User: The target is 5-formyltetrahydrofolate cyclo-ligase from Weissella ceti, and the binder is a 67-residue minibinder.
Target sequence: MKTKAEIRENGLTYYANQTSEERATLMQFVVRQVTATNVWQNAEHIALTLSQSNELPTELLIQTALLQKKKVYLPRVAPNHQLKFIQIDETTQYEKHRFGMLEPIGDVLIDVTELDLIMVPGIAFSEQGDRVGFGGGYYDRFLAEHKEISTMGIAATELITVAPNWHVEPFDVSVDTIVRIGERHA
Starting binder sequence: MKFFKLDKERRIYLSKIREKYKGSSKSSIKKALQKAGDEYLSSGSKEEKKKYSQKVILLIYILNEVE

Predicted structure:
């Protein structure tokens, strides 16, 4: 049994230690494997995340969604641990948050029930849908109020376990679909 | 990724890439894809990143067609 902090450190170290070649390979598998799912193909309004360099790379997936003419939203934090979703396109400007995170500038999605699919960020997942996030609980709070929205988690195969090897709290929200990224399951 | 979802500009660019890799082996296309990914990661300008990201995405389309 591991703490969530240990799992976060392990996952961030995993991505940070990848070579450029490994990261380029991972980027192409994210696009190929996520866009092949039915939940992606059927979704028109999709919330994604813009990852940092020590996370699973999502930048090309975002660009792919835009090229497929999907409505794409990225999160912006708001007071009282709230999430807002900002519609983006290729002209979107970003502002730098403390700790290097980029947040989009744009129109807020007023009716979040329009979202067909939310990619829920996590550093590690289980096949049962359990997730270790980045510690803020923002998505757990948001999803507790919006249980009808389909959810997806993605991570490198090495960071997905059959069952959680961490303590799952009652307020932790699981995800509906897990996509393993990498050659091991192709 | 299927063609019917790409915009018109991207379908035109895809057809140019198809002509360039016409008759190429799956292995050769994978090599081109890896090279484009490496170029994307090493790019410094937004313009170069856009160019190489498009190439990666379109090469994935082509690879999916031969698989």
The structures here are models, and every effect on binding comes from a computed score of the interface, not from a laboratory measurement. The first variant is Phe4Lys + Lys30Glu, made in the starting design. What do those two binder residues do beforehand, and what happens when both change?

Reply: Neither does much at first. Phe4 is in the loop at the start of the binder and Lys30 is on its second helix, and neither has a steady contact with the target. With both swaps in place, the variant scores far above the starting design and becomes the best design so far. Glu30 now forms a salt bridge with the target's Arg32, while Lys4 only grazes the target's Leu67 and Lys69. Elsewhere, binder Leu63 gains packing against Arg32, and binder Lys5 loses its packing on the target's Gln68. Replacing a positive charge with a negative one near an arginine probably helps, but the swaps were made together, so the gain can't be assigned to either alone.

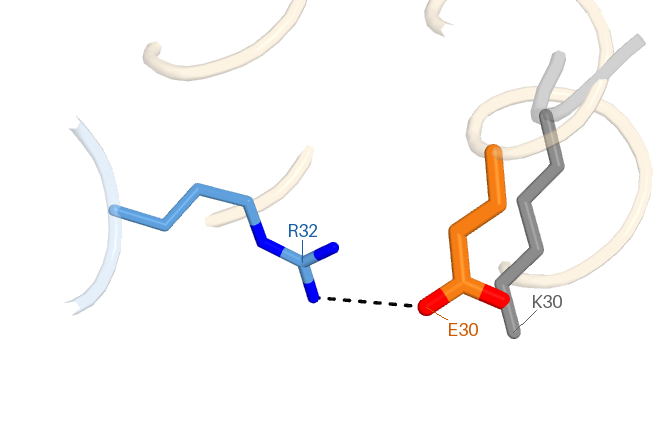
Lys30Glu beside the target's Arg32, with the old side chain in gray, the new one in orange and the target residue in blue. Dashes in these pictures mark polar contacts in a single prediction; a bond that most other predictions lack is treated as absent in the text.

User: Next is Asp38Met, also on the second helix. What is Asp38 touching?

Reply: It has light contact with three target residues: Ser20, Glu21 and Ala24. Predicted affinity is higher with methionine, so this variant replaces the best design so far. Met38 packs against Glu21. A likely reason is that the swap removes a negative charge sitting close to the target's own negatively charged glutamate, and puts an uncharged side chain there instead.

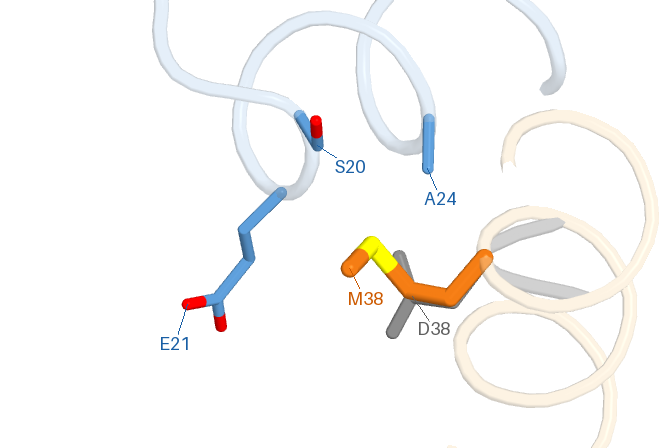
Asp38Met, shown with the target's Ser20, Glu21 and Ala24.

User: Now the third helix: Gln54Asp. Does Gln54 have a role at the interface?

Reply: Not a visible one, as it makes no steady contact with the target. The variant scores level with the best design so far, which therefore stays in place. Asp54 comes into slight contact with the target's Leu67. Around it the contacts reshuffle: binder Lys50 gains a salt bridge with the target's Glu90, while Glu30 loses its salt bridge with Arg32 and Ser53 loses its hydrogen bond to Gln63. These gains and losses may roughly cancel.

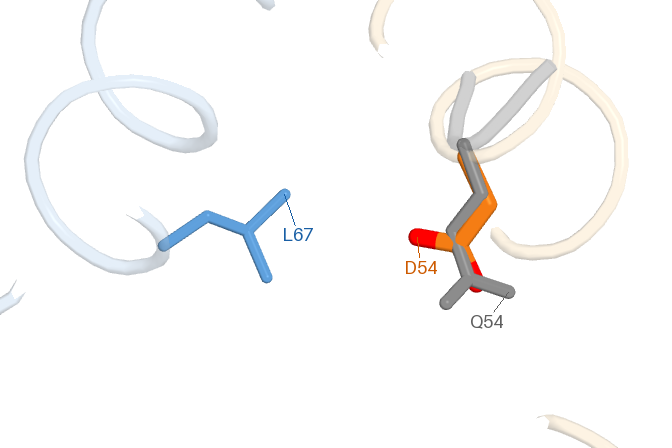
Gln54Asp near the target's Leu67.

User: What about Lys5Gly, back in the first loop?

Reply: Lys5 lies near the target's Lys69 and makes only slight contact with it. Removing the whole side chain leaves predicted affinity essentially unchanged, and the swap isn't carried forward. Gly5 touches Lys69 just as lightly. The lysine side chain was probably contributing little, which is unsurprising for a positive charge whose only neighbor on the target is another lysine.

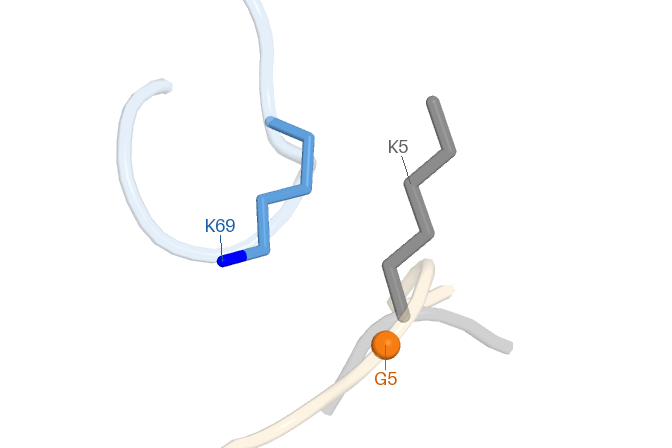
Lys5Gly beside the target's Lys69.

User: Then Ile60Thr, on the third helix. What does the isoleucine hold on to?

Reply: Ile60 packs against three target residues: Gln28, Val31 and Arg32. With threonine there, the variant scores far below the best design so far, so the isoleucine stays. Thr60 still packs on Val31 and Arg32 but no longer on Gln28, and binder Gln34 loses its hydrogen bond to that same Gln28. Two binder positive charges also end up near target ones, Arg10 by Lys69 and Lys26 by Arg32. The likeliest cause is that threonine is smaller and more polar than isoleucine, so it fills this greasy contact less well.

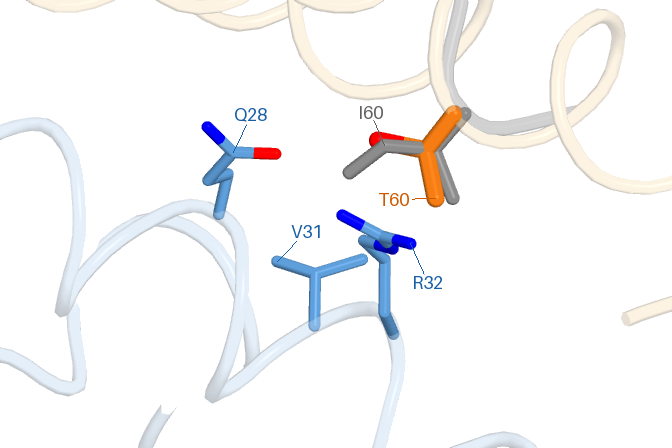
Ile60Thr against the target's Gln28, Val31 and Arg32.

User: Position 38 again, this time Met38Gln. Does it matter that the methionine is greasy?

Reply: Met38 packs on the target's Glu21, and glutamine is similar in length but polar. The two come out about even in predicted affinity, and Met38 is kept. Gln38 packs on Glu21 as well. Set beside the earlier aspartate, this suggests that having no negative charge here matters more than being greasy.

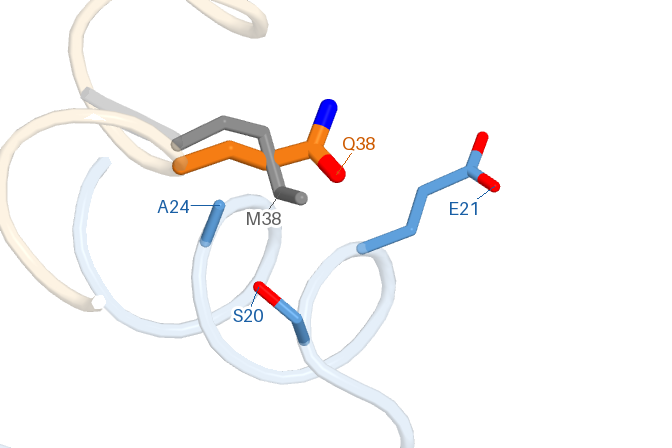
Met38Gln, shown with the target's Ser20, Glu21 and Ala24.

User: The next variant is a pair, Lys5Leu + Leu41Asp. What are the old residues doing?

Reply: Lys5 brushes the target's Lys69. Leu41, on the second helix, does more, packing on the target's Ser20, Arg23, Ala24 and Met27. The double variant scores below the best design so far, and neither swap is kept. Leu5 now packs on Lys69. Asp41 gains a salt bridge with Arg23 and a hydrogen bond to Ser20, and still packs on Arg23 and Met27, but its contact with Ala24 is gone. Glu30's salt bridge with Arg32 is lost too. One plausible reading is that a charged side chain pays for leaving water in a spot that suited a greasy one, and that its new polar contacts don't cover the cost. Since Lys5 changed as well, the blame can't be placed with certainty.

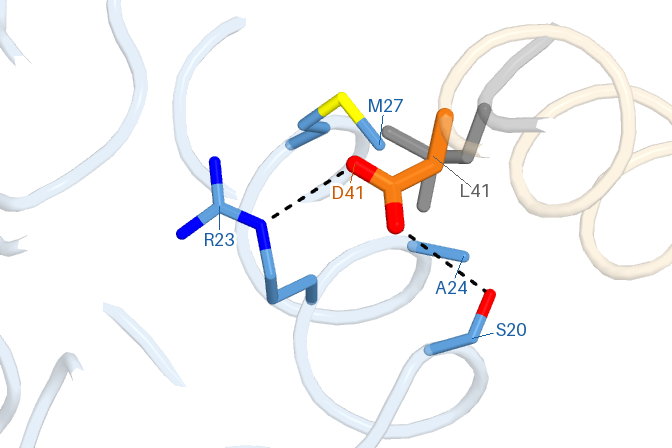
Leu41Asp among the target's Ser20, Arg23, Ala24 and Met27.

User: Another pair: Phe3Lys + Leu63Met. Where do those sit?

Reply: Phe3 is in the opening loop, packed on the target's Leu67 and Gln68. Leu63 is near the end of the third helix, packed on Arg32. Predicted affinity is far lower with both swaps, so both are dropped. Lys3 has no steady contact with the target, and Met63 only skims Arg32. Binder Lys4 picks up packing on Gln68, which evidently doesn't compensate. Losing a large aromatic side chain from Leu67 probably hurts, though the pair doesn't show how much of the drop belongs to each position.

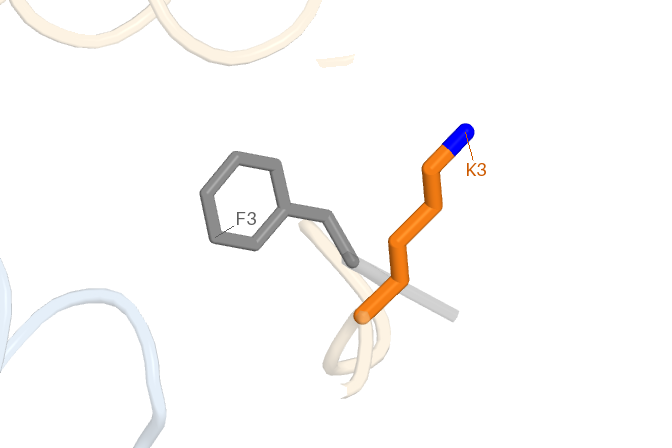
Phe3Lys, with the old binder laid onto the new pose; no target residue is close enough to be drawn.

User: Leu33Ile looks like a very small change. What does Leu33 contact?

Reply: It packs on the target's Gln28 from the second helix. Small as it is, the swap scores above the best design so far and takes its place. Ile33 packs on the same Gln28, and neighboring binder Gln34 gains packing on the target's Ala24. The two side chains have the same atoms in a different branching pattern, so a slightly better fit is possible, but the contacts alone don't really explain the gain.

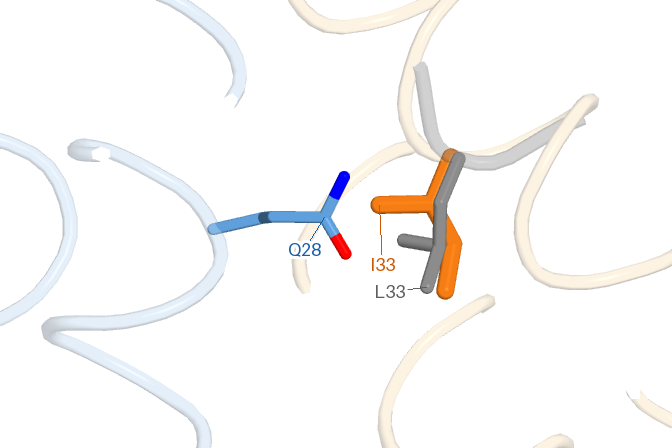
Leu33Ile against the target's Gln28.

User: Arg10Trp, on the first helix, gives up a charge for a large aromatic ring. What does Arg10 do?

Reply: Arg10 packs on the target's Leu67 and forms a salt bridge with its Glu90. There is no real difference in predicted affinity after the swap, and Arg10 remains. Trp10 keeps the packing on Leu67 but can't form the salt bridge, while binder Asp7 gains one with the target's Lys69. The retained packing and the new salt bridge may make up for the one that is lost.

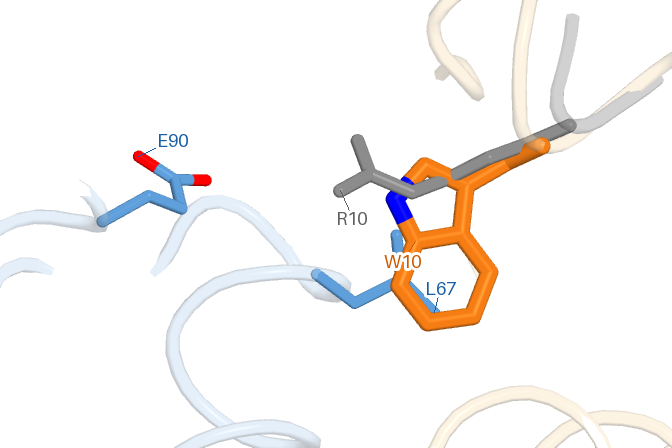
Arg10Trp, shown with the target's Leu67 and Glu90.

User: What about Ser53Ala + Val66Ala?

Reply: Ser53, on the third helix, hydrogen-bonds to the target's Gln63. Val66, at the far end of that helix, has no steady contact with the target. The variant scores about the same as the best design so far, which is left as it is. Ala53 loses the hydrogen bond and lightly touches Leu60, and Ala66 still reaches nothing. The hydrogen bond to Gln63 is probably worth little, with the caution that two positions changed at once.

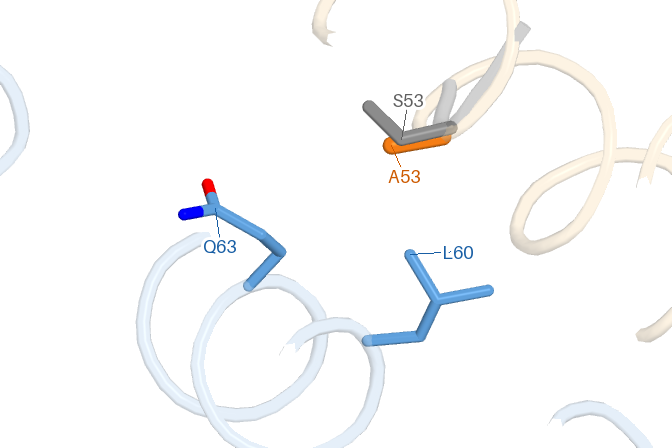
Ser53Ala near the target's Leu60 and Gln63.

User: Lys5Gly comes up again, now with Ile33 in the background. Is the starting contact any different?

Reply: No, Lys5 still makes only slight contact with the target's Lys69. The result matches too: predicted affinity holds steady, and Lys5 is retained. Gly5 sits just as lightly against Lys69, so the side chain again appears to add little.

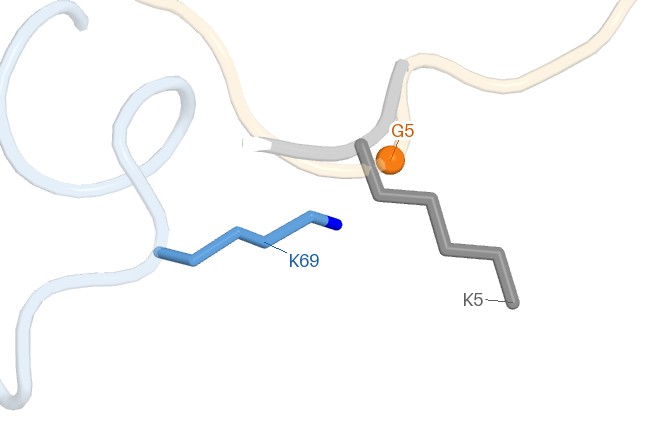
Lys5Gly beside the target's Lys69, in the design that carries Ile33.

User: Ile57Thr is on the third helix, one turn before Ile60. What does Ile57 touch?

Reply: Ile57 packs on the target's Gln63, Thr64 and Leu67. Threonine here scores far below the best design so far, and the isoleucine is kept. Thr57 does gain a hydrogen bond to Thr64 and still packs on Thr64 and Leu67, but its contact with Gln63 disappears, as does Ser53's hydrogen bond to that residue. Binder Lys50 gains a salt bridge with Glu90. The loss most likely reflects a smaller, more polar side chain covering the target's greasy surface less well, which the added polar contacts don't repair.

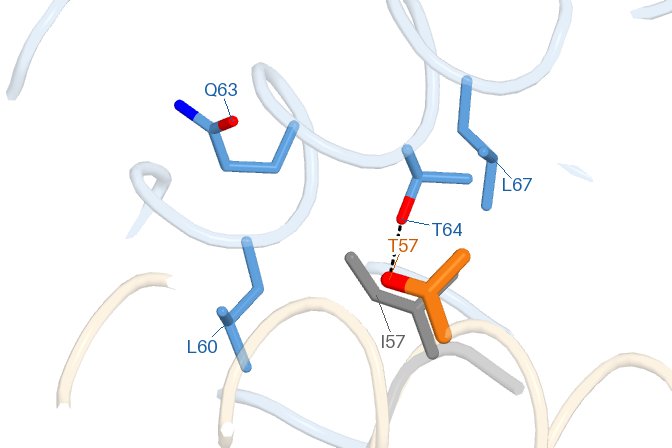
Ile57Thr among the target's Leu60, Gln63, Thr64 and Leu67.

User: Gln34Val would remove a side chain that seems busy. What would be lost?

Reply: Quite a lot on paper. From the second helix, Gln34 hydrogen-bonds to the backbone of the target's Glu21 and to Thr25 and Gln28, and it packs on Ala24. Even so, the variant scores on a par with the best design so far, and Gln34 stays. Val34 has no hydrogen bonds and only light contact with Glu21, Ala24 and Thr25, and binder Ile57 loses its packing on Thr64. The contacts would suggest a penalty, so they don't explain this result.

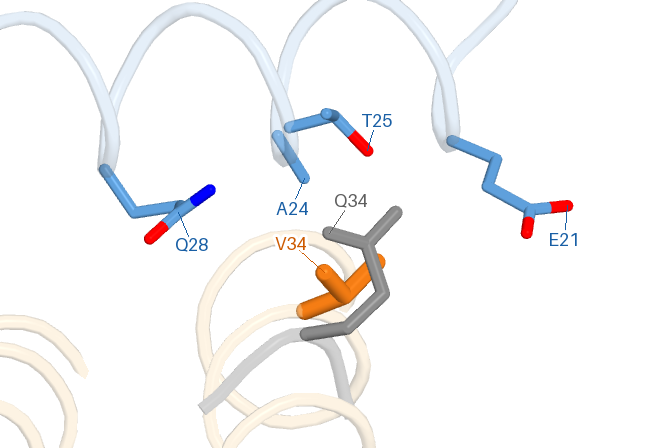
Gln34Val, shown with the target's Glu21, Ala24, Thr25 and Gln28.

User: And Lys26Glu, at the start of the second helix?

Reply: Lys26 sits near the target's Arg32, so two positive charges face each other. Reversing the binder's charge makes no clear difference to predicted affinity, and Lys26 is left in place. Glu26 has no steady contact with the target, so the swap removes a mild repulsion without gaining a salt bridge, which may be why little changes.

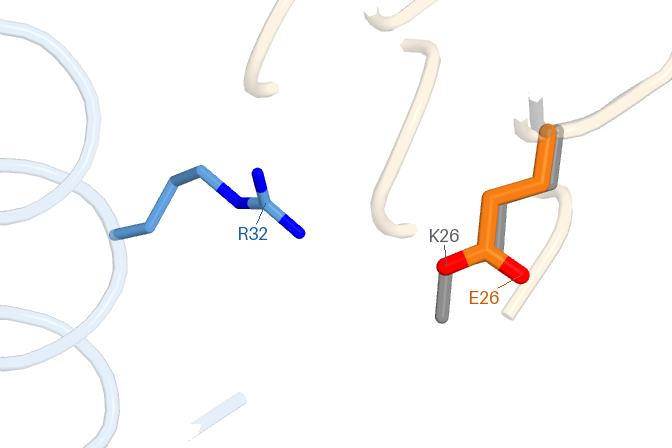
Lys26Glu near the target's Arg32.

User: Which design is the best overall, then?

Reply: It is the one carrying Phe4Lys, Lys30Glu, Asp38Met and Leu33Ile together, and it scores far above the starting design.
Final binder sequence: MKFKKLDKERRIYLSKIREKYKGSSKSSIEKAIQKAGMEYLSSGSKEEKKKYSQKVILLIYILNEVE

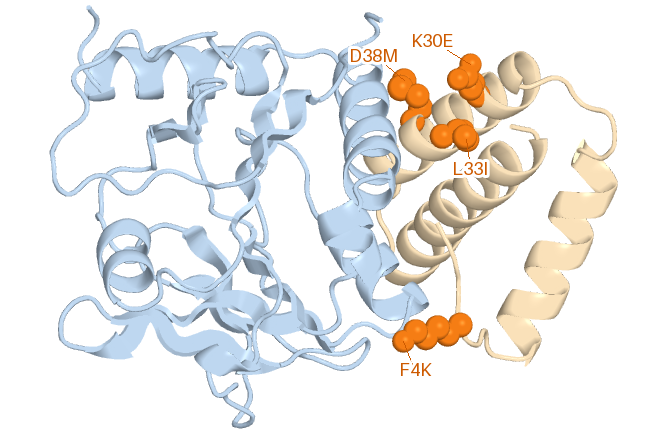
The whole final complex, with the target in pale blue, the binder in pale orange, and the side chains that differ from the start as orange spheres.

User: What does this target want from a binder?

Reply: Above all, the predictions favor greasy side chains on the third helix. Ile57, over the target's Gln63, Thr64 and Leu67, and Ile60, over Gln28, Val31 and Arg32, should stay greasy and well filled, since threonine is strongly disfavored at both. Phe3 against Leu67 and Gln68, Leu63 against Arg32, and Leu41 in the patch around Ala24 and Met27 look important too, but each was tested only alongside another swap.

On the second helix, position 33 favors isoleucine over leucine against Gln28. Position 38, next to the target's Glu21, favors an uncharged side chain, either methionine or glutamine, over aspartate. Glutamate at position 30 suits the target's Arg32, though its benefit was never separated from that of Lys4.

Positions 5, 10, 26, 34 and 54 tolerate the swaps tried, and so, it seems, does 53. What to avoid is trading greasy contact for polarity at the core positions: a new hydrogen bond at position 57 doesn't rescue the predicted affinity, and a new salt bridge at position 41 doesn't appear to either.